The target was a helix-turn-helix transcriptional regulator from Exiguobacterium.

Target sequence: MVSTKNQTLIELRKSLEMNQEEFGNYLGVAKSTVSYWENGGTPSGKRIVDVSRKLGLNFGKYFFGNHVQES

Starting minibinder sequence: SIEEIKLVLTIIDIANTQIEAVNEAREEPSRRRKIRLFKKLARGLEDLGDHALEEAEATKDPLIKRTLKAIHRKLMRIAREVWRDVRRLEAQ

Computed backbone of the complex, before any changes:
């Protein structure tokens, strides 16, 4: 499987000046989950809602708003 | 409660993002890429719809429950329409 990196999510993390472990702590998920998402994995609907509520923003835009595709 | 209203608004906002992505994917010129996008989007709509139903079953507020059930039904309906479009594209 050739994965397409989620550049939008990576750029969010870098704008916060965080590594993947710090970003995972910030989002309330494991570092491995951040890595999975940054490599083109898609969160469940529940996970998108939970993170969105924690951060007060629409986290779904990082996965669907730019037609980010996992092949 | 205010927290439950925030939950509903969050789900609506995410749902609208996914629905907009379906509309944009309809304009994709590549048949193979359109099929891939539609499958991803249909599954995402179902995931969010399932979560909306779980929250509807969990709340004791009848207005919140009714709203979440309506969201669930809409997301599942749109997902079914997208899966129908996938079947049409695969049959070409």
């Amino acid at each position: 499987m050739v994965s397409t990196k989620n550049q939008t999510l990576i750029e969010l993390r870098k704008s916060l000046e965080m590594n993947q472990e710090e970003f995972g702590n910030y989002l309330g998920v494991a570092k491995s989950t951040v890595s999975y998402w940054e490599n083109g994995g898609t969160p469940s609907g529940k996970r998108i809602v939970d993170v969105s509520r924690k951060l007060g923003l629409n986290f779904g835009k990082y996965f669907f708003g730019n037609h980010v595709q996992e092949s | 409660s205010i927290e439950e209203i925030k939950l509903v608004l969050t789900i609506i906002d995410i749902a609208n993002t996914q629905i907009e992505a379906v509309n944009e994917a309809r304009e994709e010129p590549s048949r193979r890429r359109k099929i891939r996008l539609f499958k991803k989007l249909a599954r995402g709509l179902e995931d969010l719809g399932d979560h909306a139903l779980e929250e509807a079953e969990a709340t004791k507020d009848p207005l919140i429950k009714r709203t979440l059930k309506a969201i669930h039904r809409k997301l599942m309906r749109i997902a079914r329409e997208v899966w129908r479009d996938v079947r049409r594209l695969e049959a070409q």

All structures, and every judgment of whether a substitution strengthened, weakened or maintained binding, were computed rather than measured.

The first mutant changed the binder's glutamate 24 to lysine, in helix 1, and predicted affinity stayed about the same. Glu24 had only grazed the target's Gly65 and His67, and Lys24 just brushed its Asn66. Elsewhere, binder Arg33 and Arg36 gained salt bridges with target Glu70, and binder Leu37 settled against target Val68. These additions brought no net benefit, so new contacts alone were no proof of improvement. The starting design remained the running best.

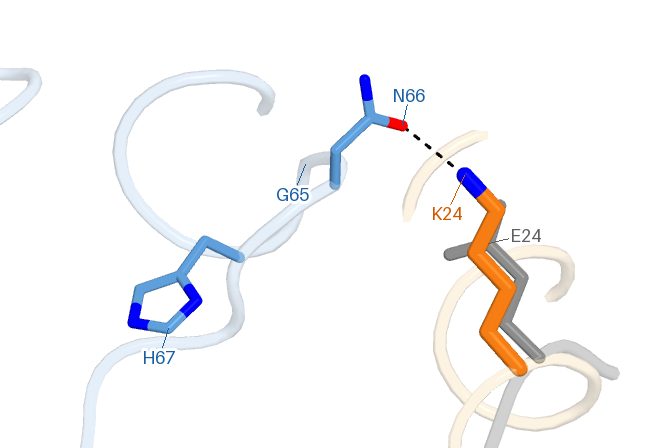
Glutamate 24 to lysine, with the old side chain in gray, the new one in orange, and target Gly65, Asn66 and His67 in blue. Only one of the repeated predictions is pictured each time, with dashes for its possible hydrogen bonds; only those that persist from model to model count as bonds in the text.

In helix 2, changing leucine 48 to asparagine decreased predicted affinity sharply. Leu48 had lightly touched the target's Gly45 and Val49, but the mutant could not be placed reliably on the target, leaving no new contacts to compare. A polar amide may have been costly beside a nonpolar surface that offered little in exchange for lost hydrogen bonds to water.

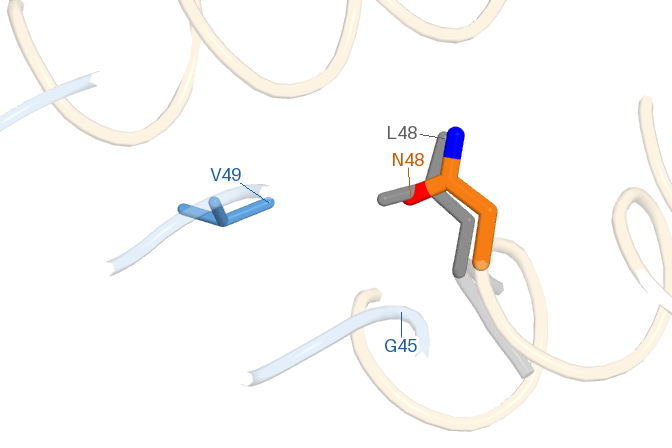
Leucine 48 to asparagine, beside target Gly45 and Val49.

Predicted affinity also decreased when the substitution was leucine 48 to phenylalanine. The ring pressed more fully against target Gly45 and Val49 than leucine had, while binder Glu24 gained contact with target Asn66 and binder Asp47 hydrogen-bonded to the Gly45 backbone. However, binder Ile11 lost its packing against Val49, and binder Lys40 lost both its hydrogen bond to the backbone of target Phe63 and its contact with Phe64. The larger side chain probably improved its own fit at the expense of others.

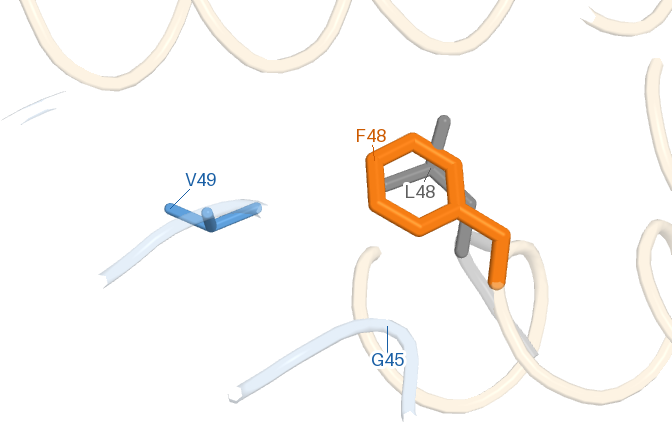
Leucine 48 to phenylalanine, with the target's Gly45 and Val49.

The next mutant changed histidine 51 to tyrosine, also in helix 2, and predicted affinity increased. Like histidine, Tyr51 lay against the target's Lys46 and Val49, but binder Leu48 now also sat snugly on target Gly45. The larger aromatic ring plausibly covered the valine and the hydrocarbon part of the lysine better, while keeping a polar tip. This mutant became the running best, and Tyr51 was carried forward.

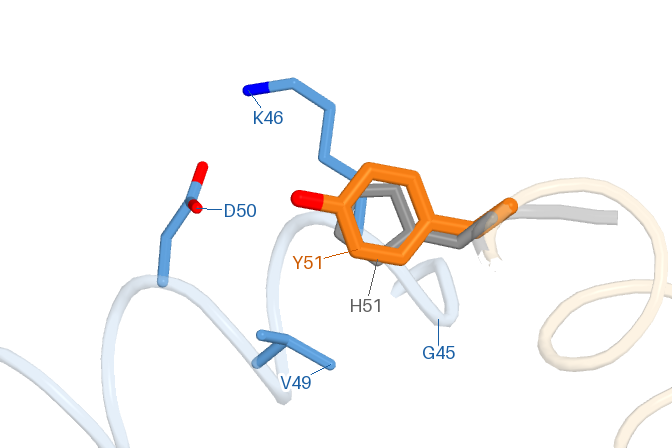
Histidine 51 to tyrosine, near target Gly45, Lys46, Val49 and Asp50.

A large decrease in predicted affinity followed the change of tyrosine 51 to leucine. Leu51 still contacted target Lys46 and Val49, and binder Arg36 gained a salt bridge with target Glu70, but binder Leu48 lost its close fit on target Gly45. Hydrophobicity alone therefore seemed insufficient at position 51, where a flat ring may have matched the surface better than a branched chain.

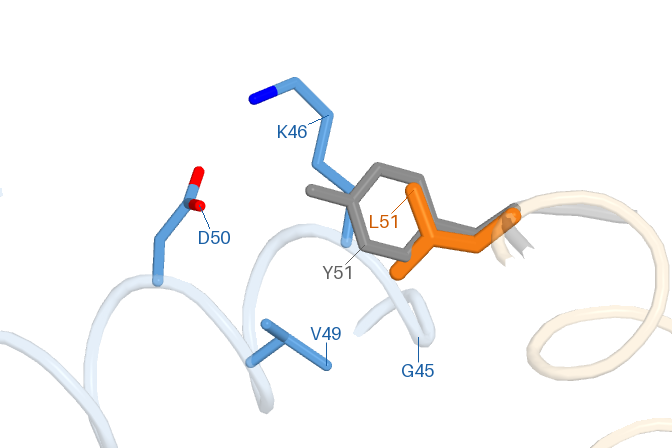
Tyrosine 51 to leucine, with target Gly45, Lys46, Val49 and Asp50.

Changing isoleucine 78 to leucine, in helix 3, left predicted affinity essentially unchanged. Neither residue made lasting contact with the target, and the two are alike in size and hydrophobicity. Binder Leu48 again lost its packing on target Gly45, suggesting that this loss alone had not explained the previous mutant's decline. The running best kept Ile78.

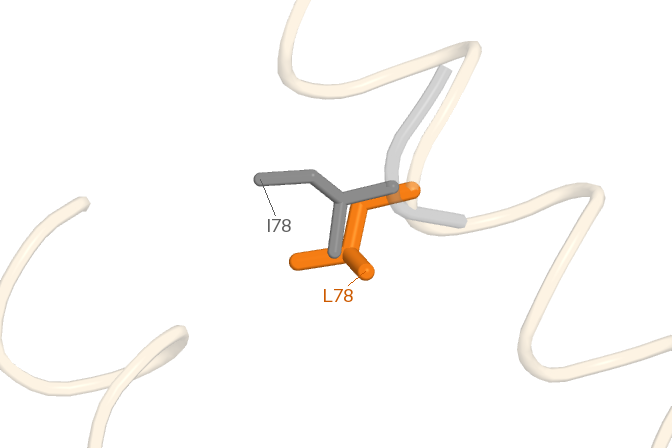
Isoleucine 78 to leucine, with no target residue near enough to be drawn.

With Tyr51 in place, the change of leucine 48 to alanine decreased predicted affinity. Leucine had rested on target Gly45, whereas alanine's methyl group scarcely reached it. Binder Lys40 also lost its hold on the target's Phe63 backbone and Phe64, as it had in the Phe48 mutant. Because both a larger and a smaller residue disturbed these contacts, leucine's size may have helped set how helix 2 lay on the target.

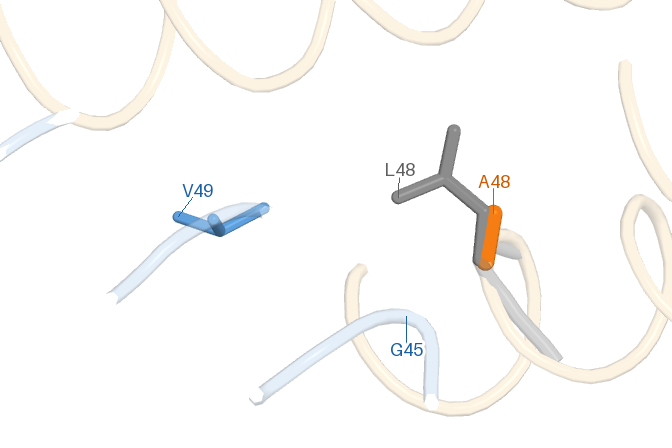
Leucine 48 to alanine, next to target Gly45 and Val49.

In helix 1, the substitution of isoleucine 14 to valine made no appreciable difference to predicted affinity. Ile14 had nestled against the target's Ile48 and Val49, and the shorter Val14 kept the Ile48 contact while giving up Val49. A compact, branched hydrophobic side chain apparently sufficed here, but with nothing gained, Ile14 stayed.

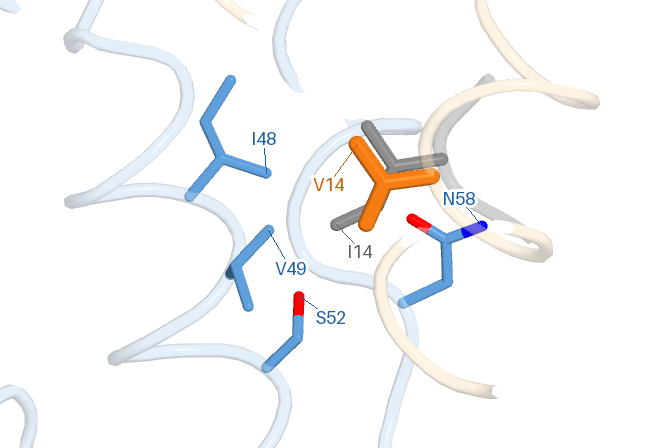
Isoleucine 14 to valine, among target Ile48, Val49, Ser52 and Asn58.

One helical turn away, changing isoleucine 11 to threonine decreased predicted affinity. Ile11 had made firm contact with target Val49, which Thr11 only skimmed. Threonine is also branched close to the backbone, but it is smaller and carries a hydroxyl, so it was probably a poorer partner for valine's methyl groups.

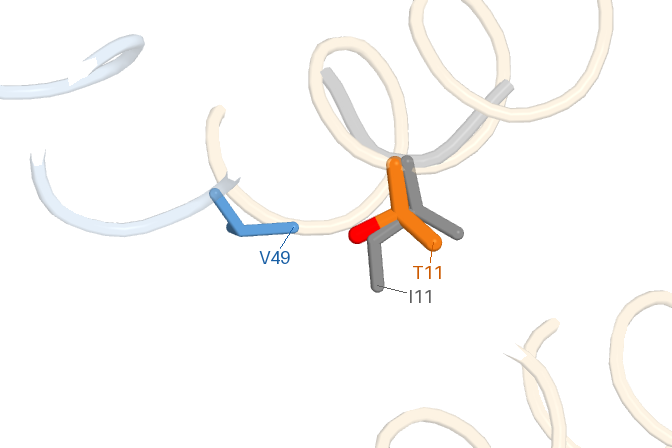
Isoleucine 11 to threonine, opposite target Val49.

When the substitution was leucine 48 to serine, predicted affinity decreased steeply. Ser48 retained only a faint contact with target Gly45. Binder Tyr51 now reached that glycine, but binder Lys40 again lost its contacts with target Phe63 and Phe64. Alanine had caused similar losses with a milder penalty, which pointed to an additional cost of polarity, in keeping with the asparagine result.

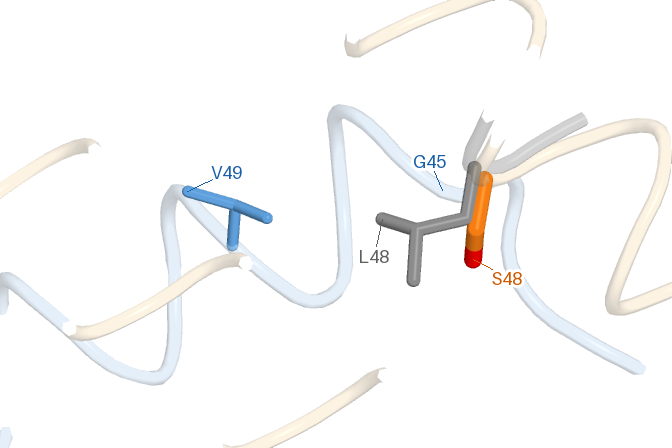
Leucine 48 to serine, alongside target Gly45 and Val49.

Changing isoleucine 14 to tyrosine brought a decrease in predicted affinity. Tyr14 kept the contact with target Ile48 and extended to Gly60 and Phe64, but it no longer packed against Val49, and binder Leu48 eased away from target Gly45. Valine had given up Val49 without penalty, so the likelier problem was tyrosine's bulk or hydroxyl in a space suited to a smaller nonpolar residue.

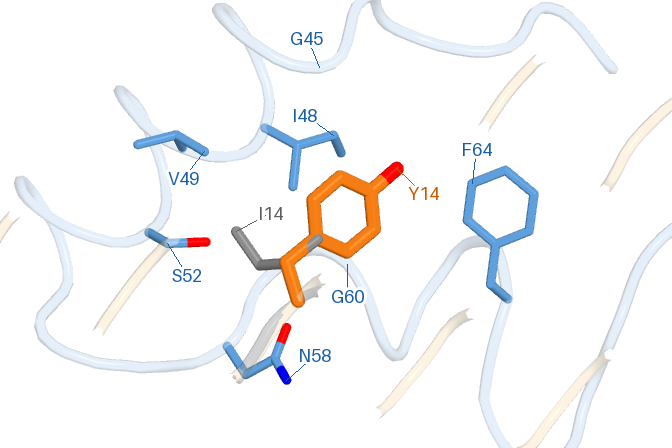
Isoleucine 14 to tyrosine, with target residues including Gly45, Ile48, Val49, Gly60 and Phe64.

The mutant that changed isoleucine 11 to proline showed a large decrease in predicted affinity. In place of isoleucine's packing on target Val49, Pro11 made only glancing contact with Val49 and Arg53. Target Arg53 lost its salt bridge with binder Glu3 and gained hydrogen bonds with binder Tyr51 and the Leu7 backbone, while binder Arg33 paired with target Glu70. Proline lacks the backbone amide hydrogen that a helix relies on, so it probably distorted helix 1 as well as weakening a hydrophobic contact.

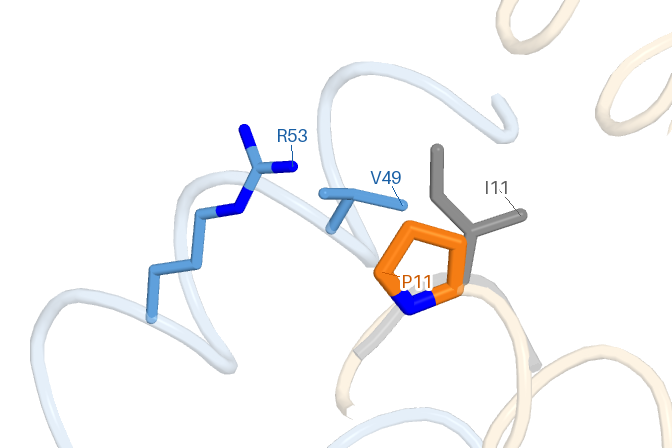
Isoleucine 11 to proline, near target Val49 and Arg53.

Changing isoleucine 11 to arginine likewise decreased predicted affinity greatly. No dependable bound arrangement emerged, so the reason could only be inferred: a long, charged side chain was unlikely to replace isoleucine against target Val49. Together, the substitutions at position 11 suggested a need for a hydrophobic residue compatible with a helix.

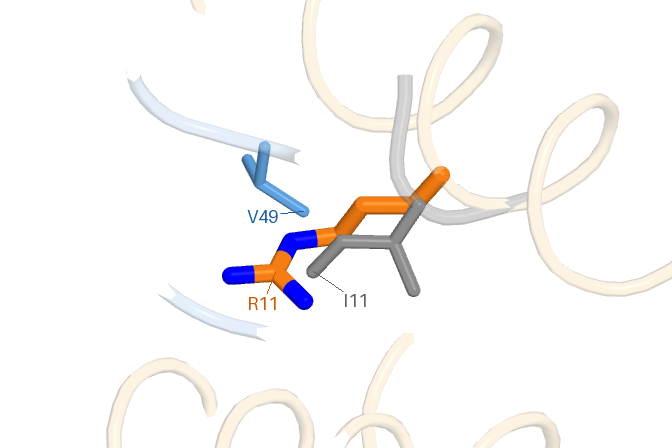
Isoleucine 11 to arginine, beside target Val49.

The substitution of tyrosine 51 to phenylalanine removed only a hydroxyl group, and predicted affinity decreased. Phe51 lay against target Lys46 and Val49 just as tyrosine had, so the contacts did not explain the difference. The penalty was smaller than with leucine, suggesting that both the ring and its hydroxyl contributed.

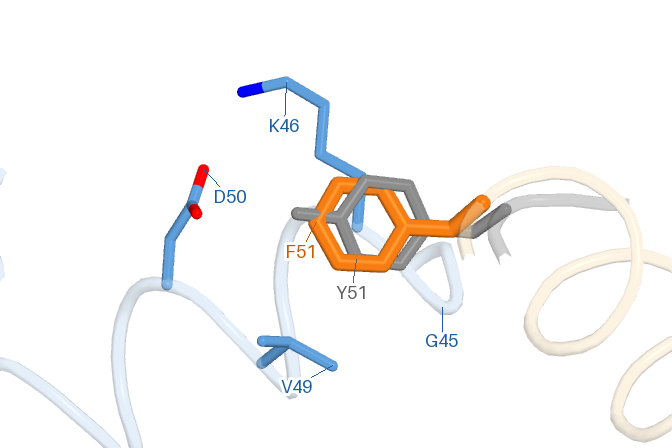
Tyrosine 51 to phenylalanine, alongside target Gly45, Lys46, Val49 and Asp50.

After the change of glutamate 24 to asparagine, predicted affinity held roughly steady. Glu24 had only brushed target Asn66, and Asn24 had no persistent contact with the target. As with lysine, this loosely engaged position seemed to tolerate a change of charge. The running best still differed from the start only by Tyr51.

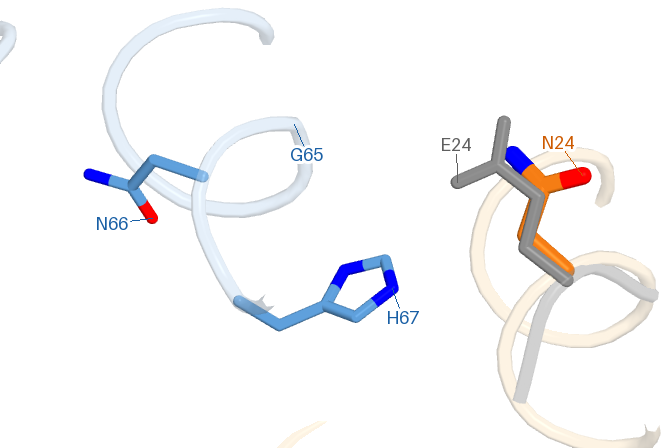
Glutamate 24 to asparagine, with target Gly65, Asn66 and His67.

In helix 2, changing leucine 41 to aspartate increased predicted affinity. Leu41 had leaned on target Phe64, which Asp41 hardly touched, so the local contact did not explain the gain. New hydrogen bonds appeared farther along the same target loop: the backbone of binder Glu24 bonded to Asn66, and binder Glu24 and Arg33 each bonded to the Asn66 backbone. The shorter, charged residue may have let this loop settle differently against the binder. Asp41 joined Tyr51 in the running best.

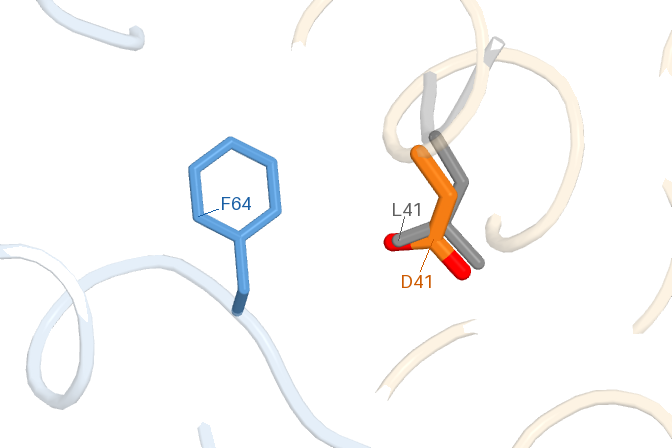
Leucine 41 to aspartate, next to target Phe64.

On that background, the substitution of aspartate 47 to serine, also in helix 2, produced an increase in predicted affinity. Asp47 had made only marginal contact with the target's Pro43, Ser44 and Gly45, whereas Ser47 hydrogen-bonded to the Gly45 backbone. A small, neutral hydroxyl probably approached the backbone more easily than a carboxylate, which is costly to strip of water. Binder Lys40 also gained a salt bridge with target Glu70, while binder Arg33 lost its links to Glu70 and Asn66, and the backbone of binder Glu24 lost its bond to Asn66. This mutant became the running best.

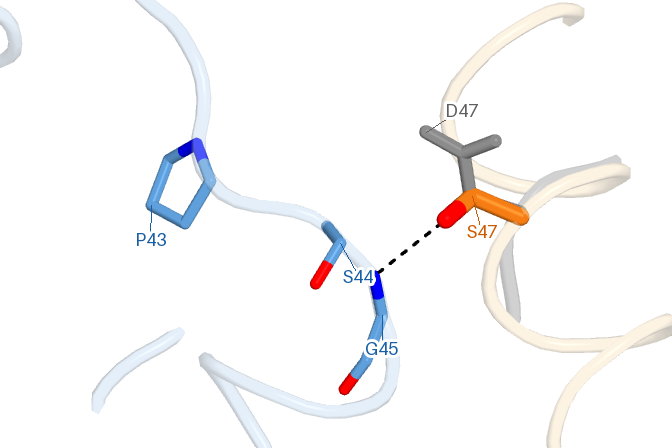
Aspartate 47 to serine, near target Pro43, Ser44 and Gly45.

The best design overall thus combined histidine 51 to tyrosine, leucine 41 to aspartate and aspartate 47 to serine. Its predicted affinity had increased greatly over the start, and its interface was modelled with confidence.

Final minibinder sequence: SIEEIKLVLTIIDIANTQIEAVNEAREEPSRRRKIRLFKKDARGLESLGDYALEEAEATKDPLIKRTLKAIHRKLMRIAREVWRDVRRLEAQ

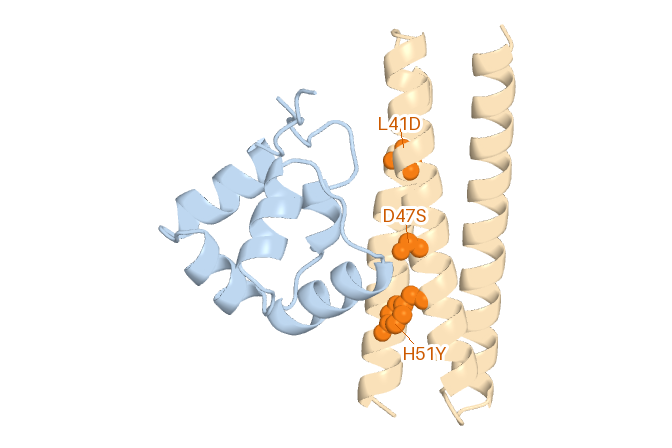
The whole final complex, with the target in pale blue, the binder in pale orange, and the substituted side chains Asp41, Ser47 and Tyr51 as orange spheres.

The predictions favored a binder that covered the target's Gly45, Lys46, Ile48 and Val49 with closely sized, largely nonpolar side chains. On the binder, that meant isoleucine at 11, isoleucine or valine at 14, leucine at 48 and tyrosine at 51. They also favored serine at 47, bonded to the target backbone, and aspartate over leucine at 41, perhaps for an indirect reason.

Around this center, binder Glu3, Leu7 and Thr10 engaged target Arg53, binder Asp13 and Thr17 hydrogen-bonded to target Asn58, and binder Gln18, Ala21 and Lys40 lay against target Phe64. Lys40 also held the target's Phe63 backbone and Glu70. These positions were never substituted, so their preferences remained untested. Binder Glu24 ended up bonded to target Asn66, although it had tolerated substitution while loosely engaged.

The predictions argued against polar residues at binder positions 11 and 48, proline at 11, bulky aromatic rings at 14 and 48, shrinking 48 to alanine, and removing the hydroxyl or ring at 51. Extra contacts elsewhere did not rescue mutants that fitted this central patch poorly.